The binder covers a mostly helical surface of a ribosomal protein L18e/L15P domain-containing protein from Mesangiospermae, where nonpolar side chains lie among charged ones. All structures and binding effects described here are computed predictions, and none has been measured.

Target sequence, possibly one domain of the protein: MTLLKRYVLRLFISLKYITANVVDRNNGKIVVTASTVEHALKNTLECGRSCNAKAASVVGEVLAMRLRVEGLEHGQGRGIHVDVNKEIEKKGFKNRTKIWAIVNALKSNGIKLILEDEDNTGPESSSRYREGDEFINTKD

Starting minibinder, 76 residues: SFMRLLEFFLNYGRKQGRPANLGRPKGFKSRAEAEIEMEKYANDYRELFPNYEIFFEIYPDGDYYAGDVYVRRRPQ

In silico complex, binder last:
């Protein structure tokens, strides 16, 4: 039974860096990470004075690759949970494009994301990400 | 796809005169544990990049062990 939310996406976004972590809530450990501060990414992404949405997308792609290697692309059947609206609230509306770039890169690369929301629809509707044009949105 | 990411890693490695570093798992409690886990990492990367050479190194990291997973092109 997979009712427990186990793997959660946590984002850290500033002007100069973008970090995406997958956390195992059972023990609080970061099981997979990707960040623009890594030397291979930092020098290639040209995040000199600020990181943009393209850099965020690359971080998402690197995270997806590493999730596949860890065997966690589907959260071992539970998916990887993320509350996009909460991340936008914490990071500020100006960072919504970077947050979505990460989320979309993960989805495009086969990661099973469970997009949480405040409605009573429940987690199983998270695969209907696009229907959020009526139901979720912070995007107007 | 992941092949574009491989370009990022290979280009950085070329600048350094070294094989590209795909990641640095750490926190292994013993060298024996690190050997087992790094081989698993390497095999998973070989499935993603079957036409490339994947290898690793293990070294002490404080009270633990860490490894580096590397990739390079095979000769033509």
């Amino acid at each position: 039974m997979t009712l427990l939310k186990r793997y959660v996406l946590r984002l850290f976004i500033s002007l100069k860096y973008i970090t995406a972590n997958v956390v195992d809530r059972n023990n609080g450990k970061i099981v997979v990470t990707a960040s623009t501060v890594e030397h291979a990414l930092k020098n290639t992404l040209e995040c000199g004075r600020s990181c943009n949405a393209k850099a965020a997308s690359v971080v998402g792609e690197v995270l997806a690759m590493r999730l596949r290697v860890e065997g966690l692309e589907h959260g071992q059947g539970r998916g990887i949970h993320v509350d996009v609206n909460k991340e936008i609230e914490k990071k500020g509306f100006k960072n919504r494009t970077k947050i979505w770039a990460i989320v979309n890169a993960l989805k495009s690369n086969g990661i099973k994301l469970i997009l949480e929301d405040e409605d009573n629809t429940g987690p199983e509707s998270s695969s209907r990400y696009r229907e959020g044009d009526e139901f979720i949105n912070t995007k107007d | 796809s992941f092949m574009r990411l491989l370009e990022f890693f290979l280009n950085y490695g070329r600048k350094q005169g070294r094989p590209a570093n795909l990641g640095r798992p750490k926190g292994f409690k013993s060298r024996a544990e690190a050997e087992i886990e790094m081989e698993k990492y390497a095999n998973d990367y070989r499935e993603l990049f079957p036409n490339y050479e994947i290898f690793f190194e293990i070294y002490p990291d404080g009270d633990y062990y860490a490894g580096d997973v590397y990739v390079r092109r095979r000769p033509q």

Initially, the binder's first helix lies against target H39, A40, N43, T44, V58, E61, V62 and M65, and its second meets M65, V69 and E70. Two binder loop residues also reach target M65, and the first strand makes a backbone hydrogen bond to target R66. Each candidate carries one swap and is compared with the baseline, the best design up to that point.

## Candidate 1: position 48

Swapping L to D at position 48, in the binder's second helix, sharply decreases predicted affinity. The leucine only grazes target M65, R68 and V69, yet with aspartate the binder cannot be placed reliably. A charge may be costly beside this partly nonpolar patch, or may destabilize the helix.

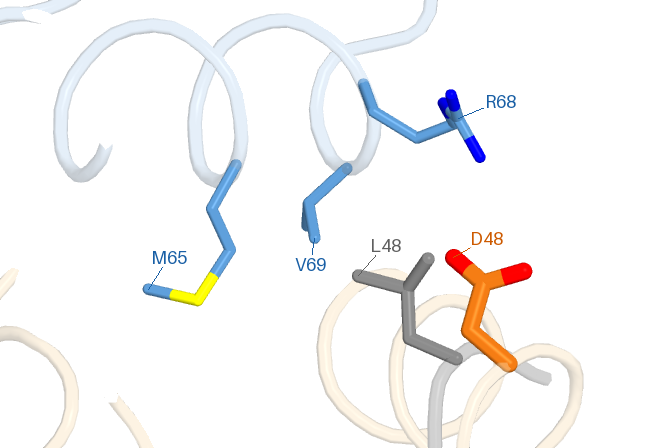
L to D at position 48, overlaid on the baseline's pose, with the old side chain in gray, the new one in orange and target M65, R68 and V69 in blue. Here and below, any dashes link polar atoms that lie close in one sampled model; the text counts only contacts that most of the models share.

## Candidate 2: position 23

With G to Q at position 23, in the first strand, predicted affinity decreases greatly. The glycine lies just within reach of target R66, while the glutamine variant has no dependable binding arrangement. So light a contact does not explain the loss.

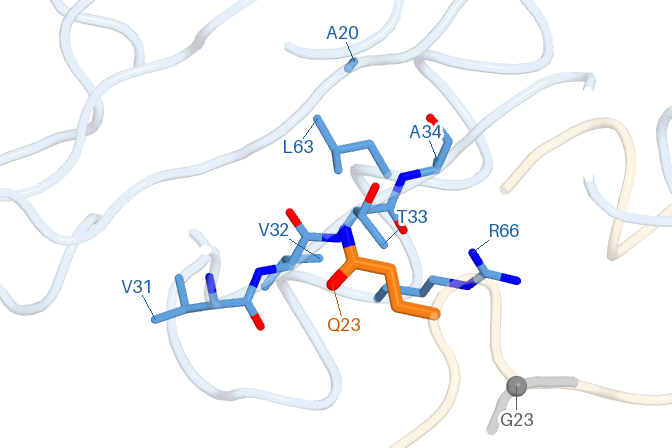
G to Q at position 23, overlaid on the baseline's pose, with target residues including V31, V32, T33 and R66.

## Candidate 3: position 44

D to A at position 44, in the second helix, produces a large increase in predicted affinity. Both residues rest against target V69, so the difference probably lies in their chemistry. Alanine favors helices and offers the valine a small nonpolar partner in place of a charge. The swap is carried forward.

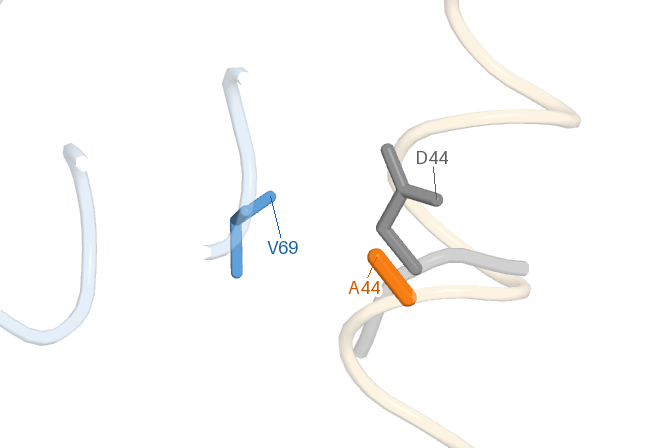
D to A at position 44, beside target V69.

## Candidate 4: position 8

Predicted affinity increases with F to M at position 8, in the first helix. Phenylalanine contacts target T44 and V58, whereas methionine contacts L41 and T44. Meanwhile, binder F9 loses its contact with target M65. A flexible nonpolar chain may follow this surface better than a rigid ring, and the methionine joins the baseline.

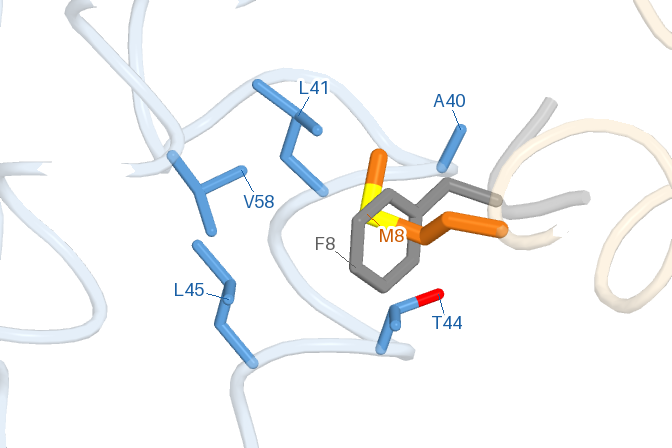
F to M at position 8, with target A40, L41, T44, L45 and V58.

## Candidate 5: position 23

On the updated baseline, G to Q at position 23 again decreases predicted affinity steeply. Here the glycine has no persistent target contact, and the variant's placement is uncertain. The cause may be indirect, perhaps involving the strand's shape.

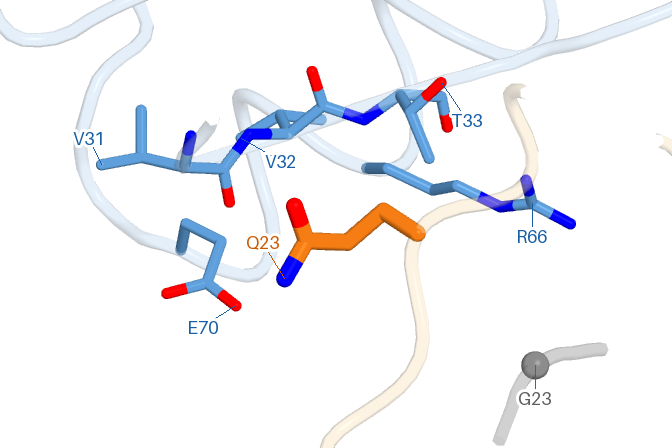
G to Q at position 23, overlaid on the baseline's pose, with target V31, V32, T33, R66 and E70.

## Candidate 6: position 2

F to L at position 2, in the binder's opening loop, decreases predicted affinity. The ring spans target A64, M65 and N109, but leucine reaches only M65. Nonpolar character alone appears insufficient without the ring's breadth.

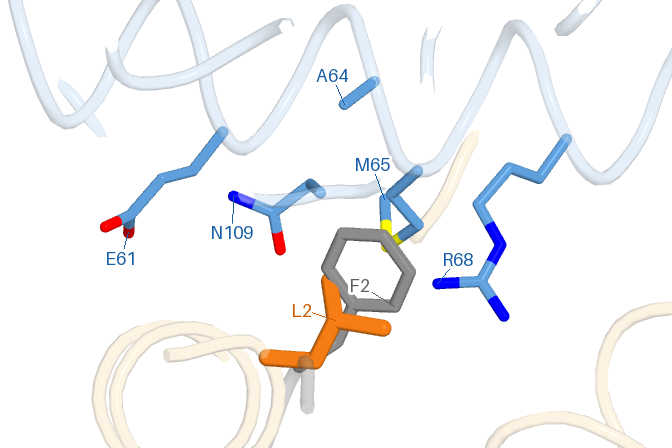
F to L at position 2, with target E61, A64, M65, R68 and N109.

## Candidate 7: position 21

Changing N to F at position 21, in the first strand, increases predicted affinity. Asparagine has no lasting contact, while phenylalanine brushes target E38 and R66, and binder F9 gains a contact with target L41. Because the ring's own contacts are light, the benefit may come partly from how the binder settles. This candidate becomes the baseline.

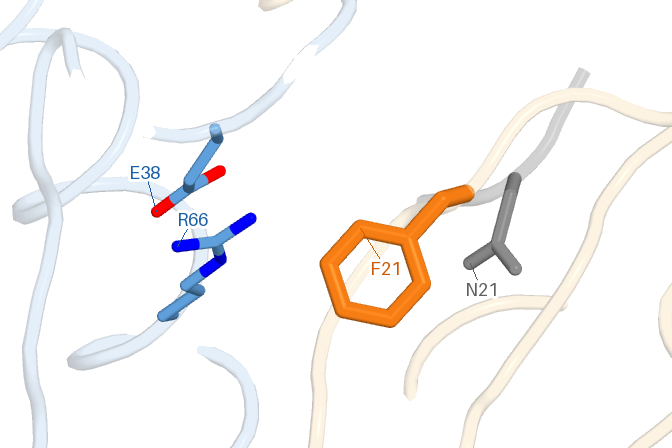
N to F at position 21, with target E38 and R66.

## Candidate 8: position 22

A large decrease in predicted affinity follows L to F at position 22, also in the first strand. Both residues lie against target M65 and make the backbone hydrogen bond to R66, but binder F9 loses its contact with target L41. The bulkier ring may shift the binder enough to disturb packing elsewhere.

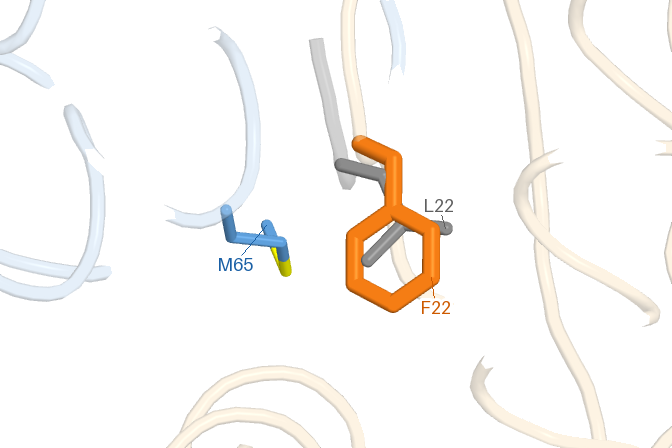
L to F at position 22, beside target M65.

## Candidate 9: position 44

A to F at position 44 decreases predicted affinity substantially. Either side chain touches target V69, so the contacts alone give no explanation. Since alanine outperforms both aspartate and phenylalanine, this second-helix site seems to favor a residue that is small as well as nonpolar.

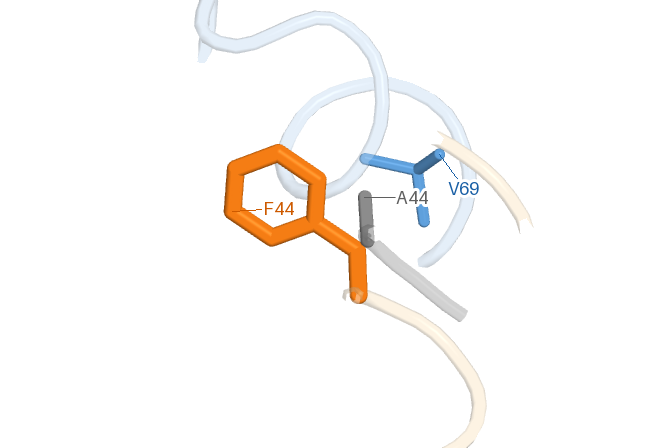
A to F at position 44, beside target V69.

## Candidate 10: position 22

Predicted affinity is essentially unchanged by L to I at position 22. Isoleucine keeps the backbone hydrogen bond to target R66 but gives up contact with M65, while binder R4 gains a salt bridge to target E61. These changes may offset each other, and a leucine-sized residue apparently fits where phenylalanine does not. The baseline keeps leucine.

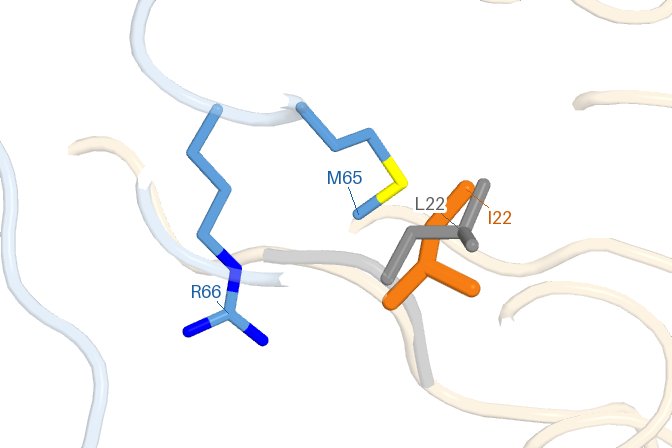
L to I at position 22, with target M65 and R66.

## Candidate 11: position 9

With F to A at position 9, in the first helix, predicted affinity decreases. The ring sits against target A40, L41 and V62, whereas alanine holds no consistent contact. Binder M8 also loses touch with target L41. A methyl group is probably too short to cover this nonpolar patch.

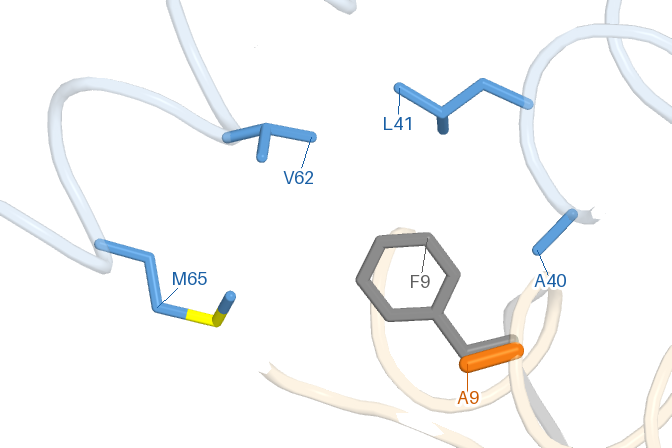
F to A at position 9, with target A40, L41, V62 and M65.

## Candidate 12: position 2

F to P at position 2 brings a steep decrease in predicted affinity. Contacts with target A64, M65 and N109 give way to a glancing touch on R68. Proline loses even the M65 contact that leucine retains, and it constrains the backbone, either of which could explain the larger penalty.

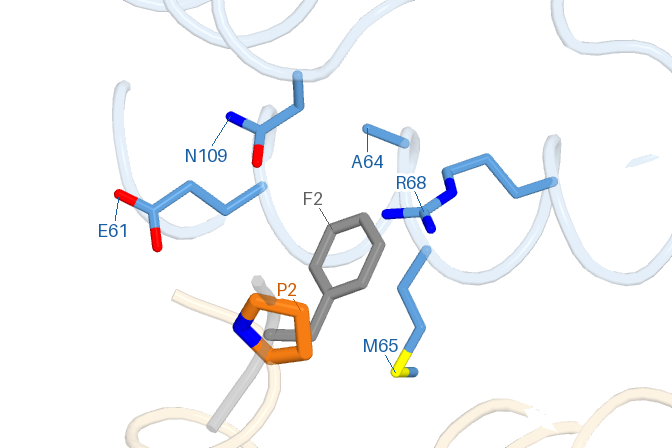
F to P at position 2, with target E61, A64, M65, R68 and N109.

## Candidate 13: position 2

Predicted affinity decreases with F to I at position 2. Like leucine, isoleucine holds on to target M65 but misses A64 and N109. Their shared result suggests that reach or a flat aromatic face matters more here than where the side chain branches.

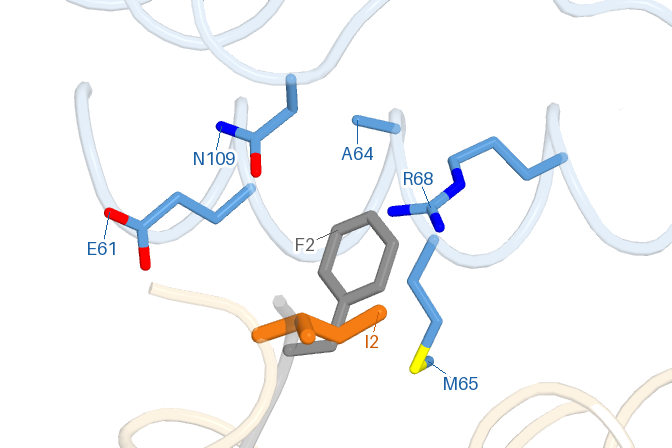
F to I at position 2, with target E61, A64, M65, R68 and N109.

## Candidate 14: position 23

On the current baseline, G to Q at position 23 leaves predicted affinity about level. Glycine only skims target R66, while glutamine lies against it and hydrogen bonds to E70, for no net gain. This candidate differs from candidate 5 only by binder F21, so tolerance for glutamine may depend on that nearby residue. Glycine stays in the baseline.

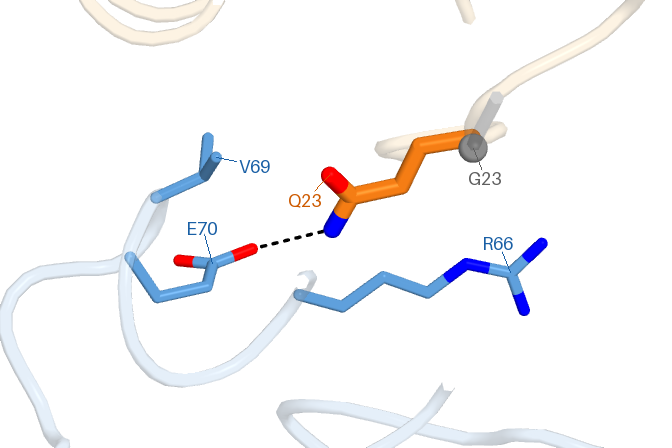
G to Q at position 23, with target R66, V69 and E70.

## Candidate 15: position 48

Repeating L to D at position 48 decreases predicted affinity sharply once more. Leucine's faint contacts with target M65, R68 and V69 are replaced by packing and a salt bridge with R68, and binder M8 loses a contact with target V58. The charge pair apparently cannot repay the cost of aspartate, which may include shedding water and weakening the helix.

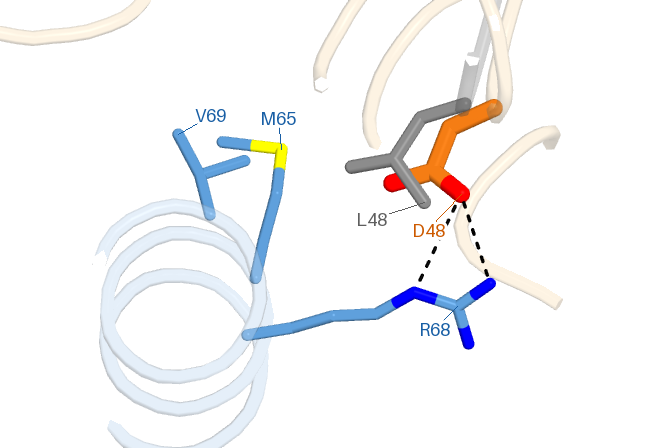
L to D at position 48, with target M65, R68 and V69.

## Candidate 16: position 45

Y to V at position 45, in the second helix, decreases predicted affinity. Tyrosine bridges target M65 and V69, while valine reaches only V69. Binder Y41 also loses its hydrogen bond to target E70. These losses seem to outweigh a salt bridge gained between binder R4 and target E61.

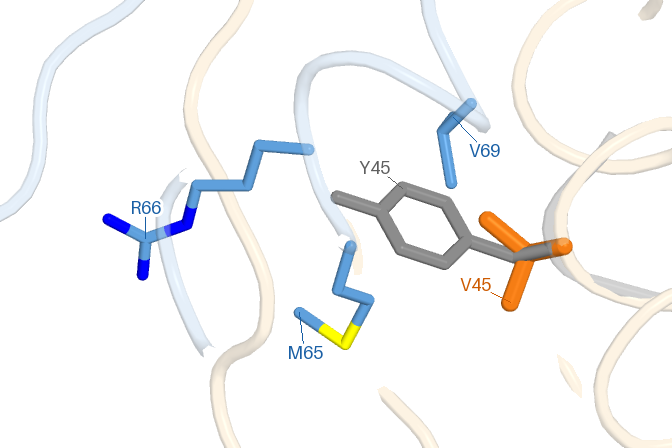
Y to V at position 45, with target M65, R66 and V69.

## Candidate 17: position 65

After Y to V at position 65, in the binder's third strand, predicted affinity holds roughly steady. Neither residue maintains contact with the target, consistent with a site outside the interface. The swap is not retained.

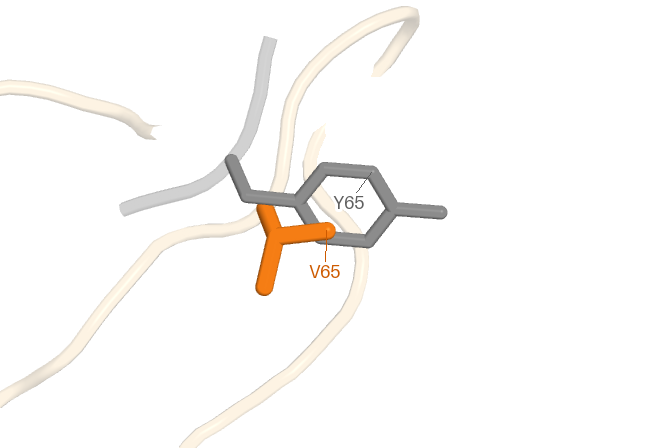
Y to V at position 65, with no target residue near enough to draw.

## Candidate 18: position 9

Predicted affinity decreases greatly with F to G at position 9. The ring that covers target A40, L41 and V62 is removed, and no reliable placement of the binder emerges. Glycine also tends to destabilize helices, which may be why it costs more than alanine.

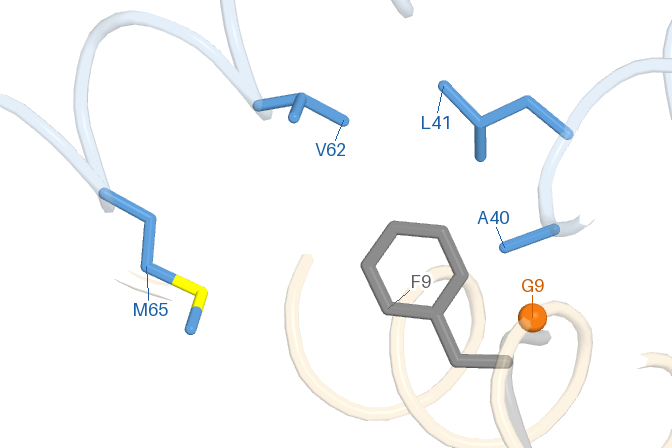
F to G at position 9, overlaid on the baseline's pose, with target A40, L41, V62 and M65.

## Candidate 19: position 2

F to L at position 2, now alongside binder F21, again decreases predicted affinity. As in candidate 6, contact with target M65 survives while A64 and N109 are lost. The modelled preference for the ring thus holds on both baselines.

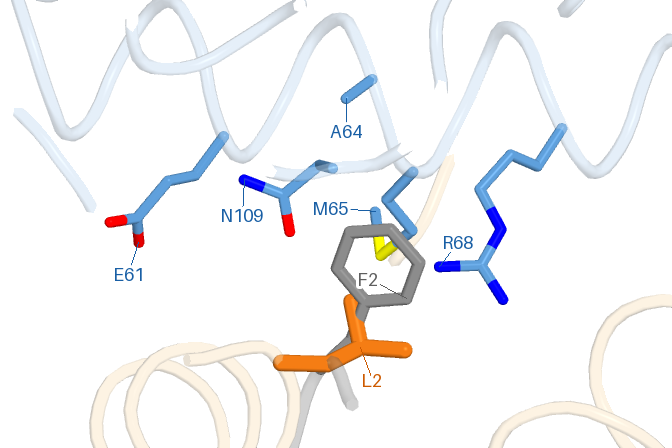
F to L at position 2, near target E61, A64, M65, R68 and N109.

## The resulting design and its interface

The best design overall is candidate 7, which combines D to A at position 44, F to M at position 8 and N to F at position 21. Its predicted affinity is far higher than that of the start, and its interface is modelled with confidence.

Final sequence: SFMRLLEMFLNYGRKQGRPAFLGRPKGFKSRAEAEIEMEKYANAYRELFPNYEIFFEIYPDGDYYAGDVYVRRRPQ

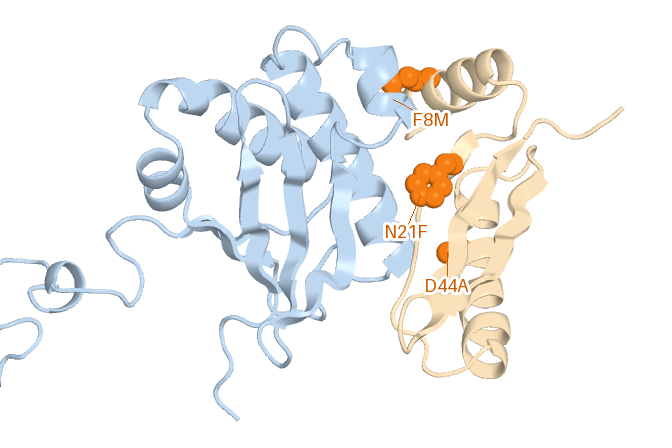
The whole final complex, with the target in pale blue, the binder in pale orange and the side chains that differ from the start as orange spheres.

The predictions favor broad nonpolar coverage of target M65, which binder F2, L5, L22, Y45 and F49 surround. Aromatic rings at binder positions 2 and 45 extend to neighboring target residues and outperform the smaller replacements tried. Around target L41, the preferred partners are a flexible methionine at position 8 and a large nonpolar ring at position 9. Alanine suits position 44 against target V69, and phenylalanine is favored over asparagine at position 21.

Hydrogen bonds link binder Y12 to target N43, binder Y41 to target E70, and the backbone at position 22 to target R66. The roles of binder L5, Y12, Y41 and F49 rest on modelled contacts alone, since no candidate varies them.

The predictions disfavor shrinking the side chain at position 2, 9 or 45, adding a bulky ring at 22 or 44, and placing aspartate at 48, even when it forms a salt bridge. Glutamine at position 23 is neutral at best, leaving glycine the safer choice there.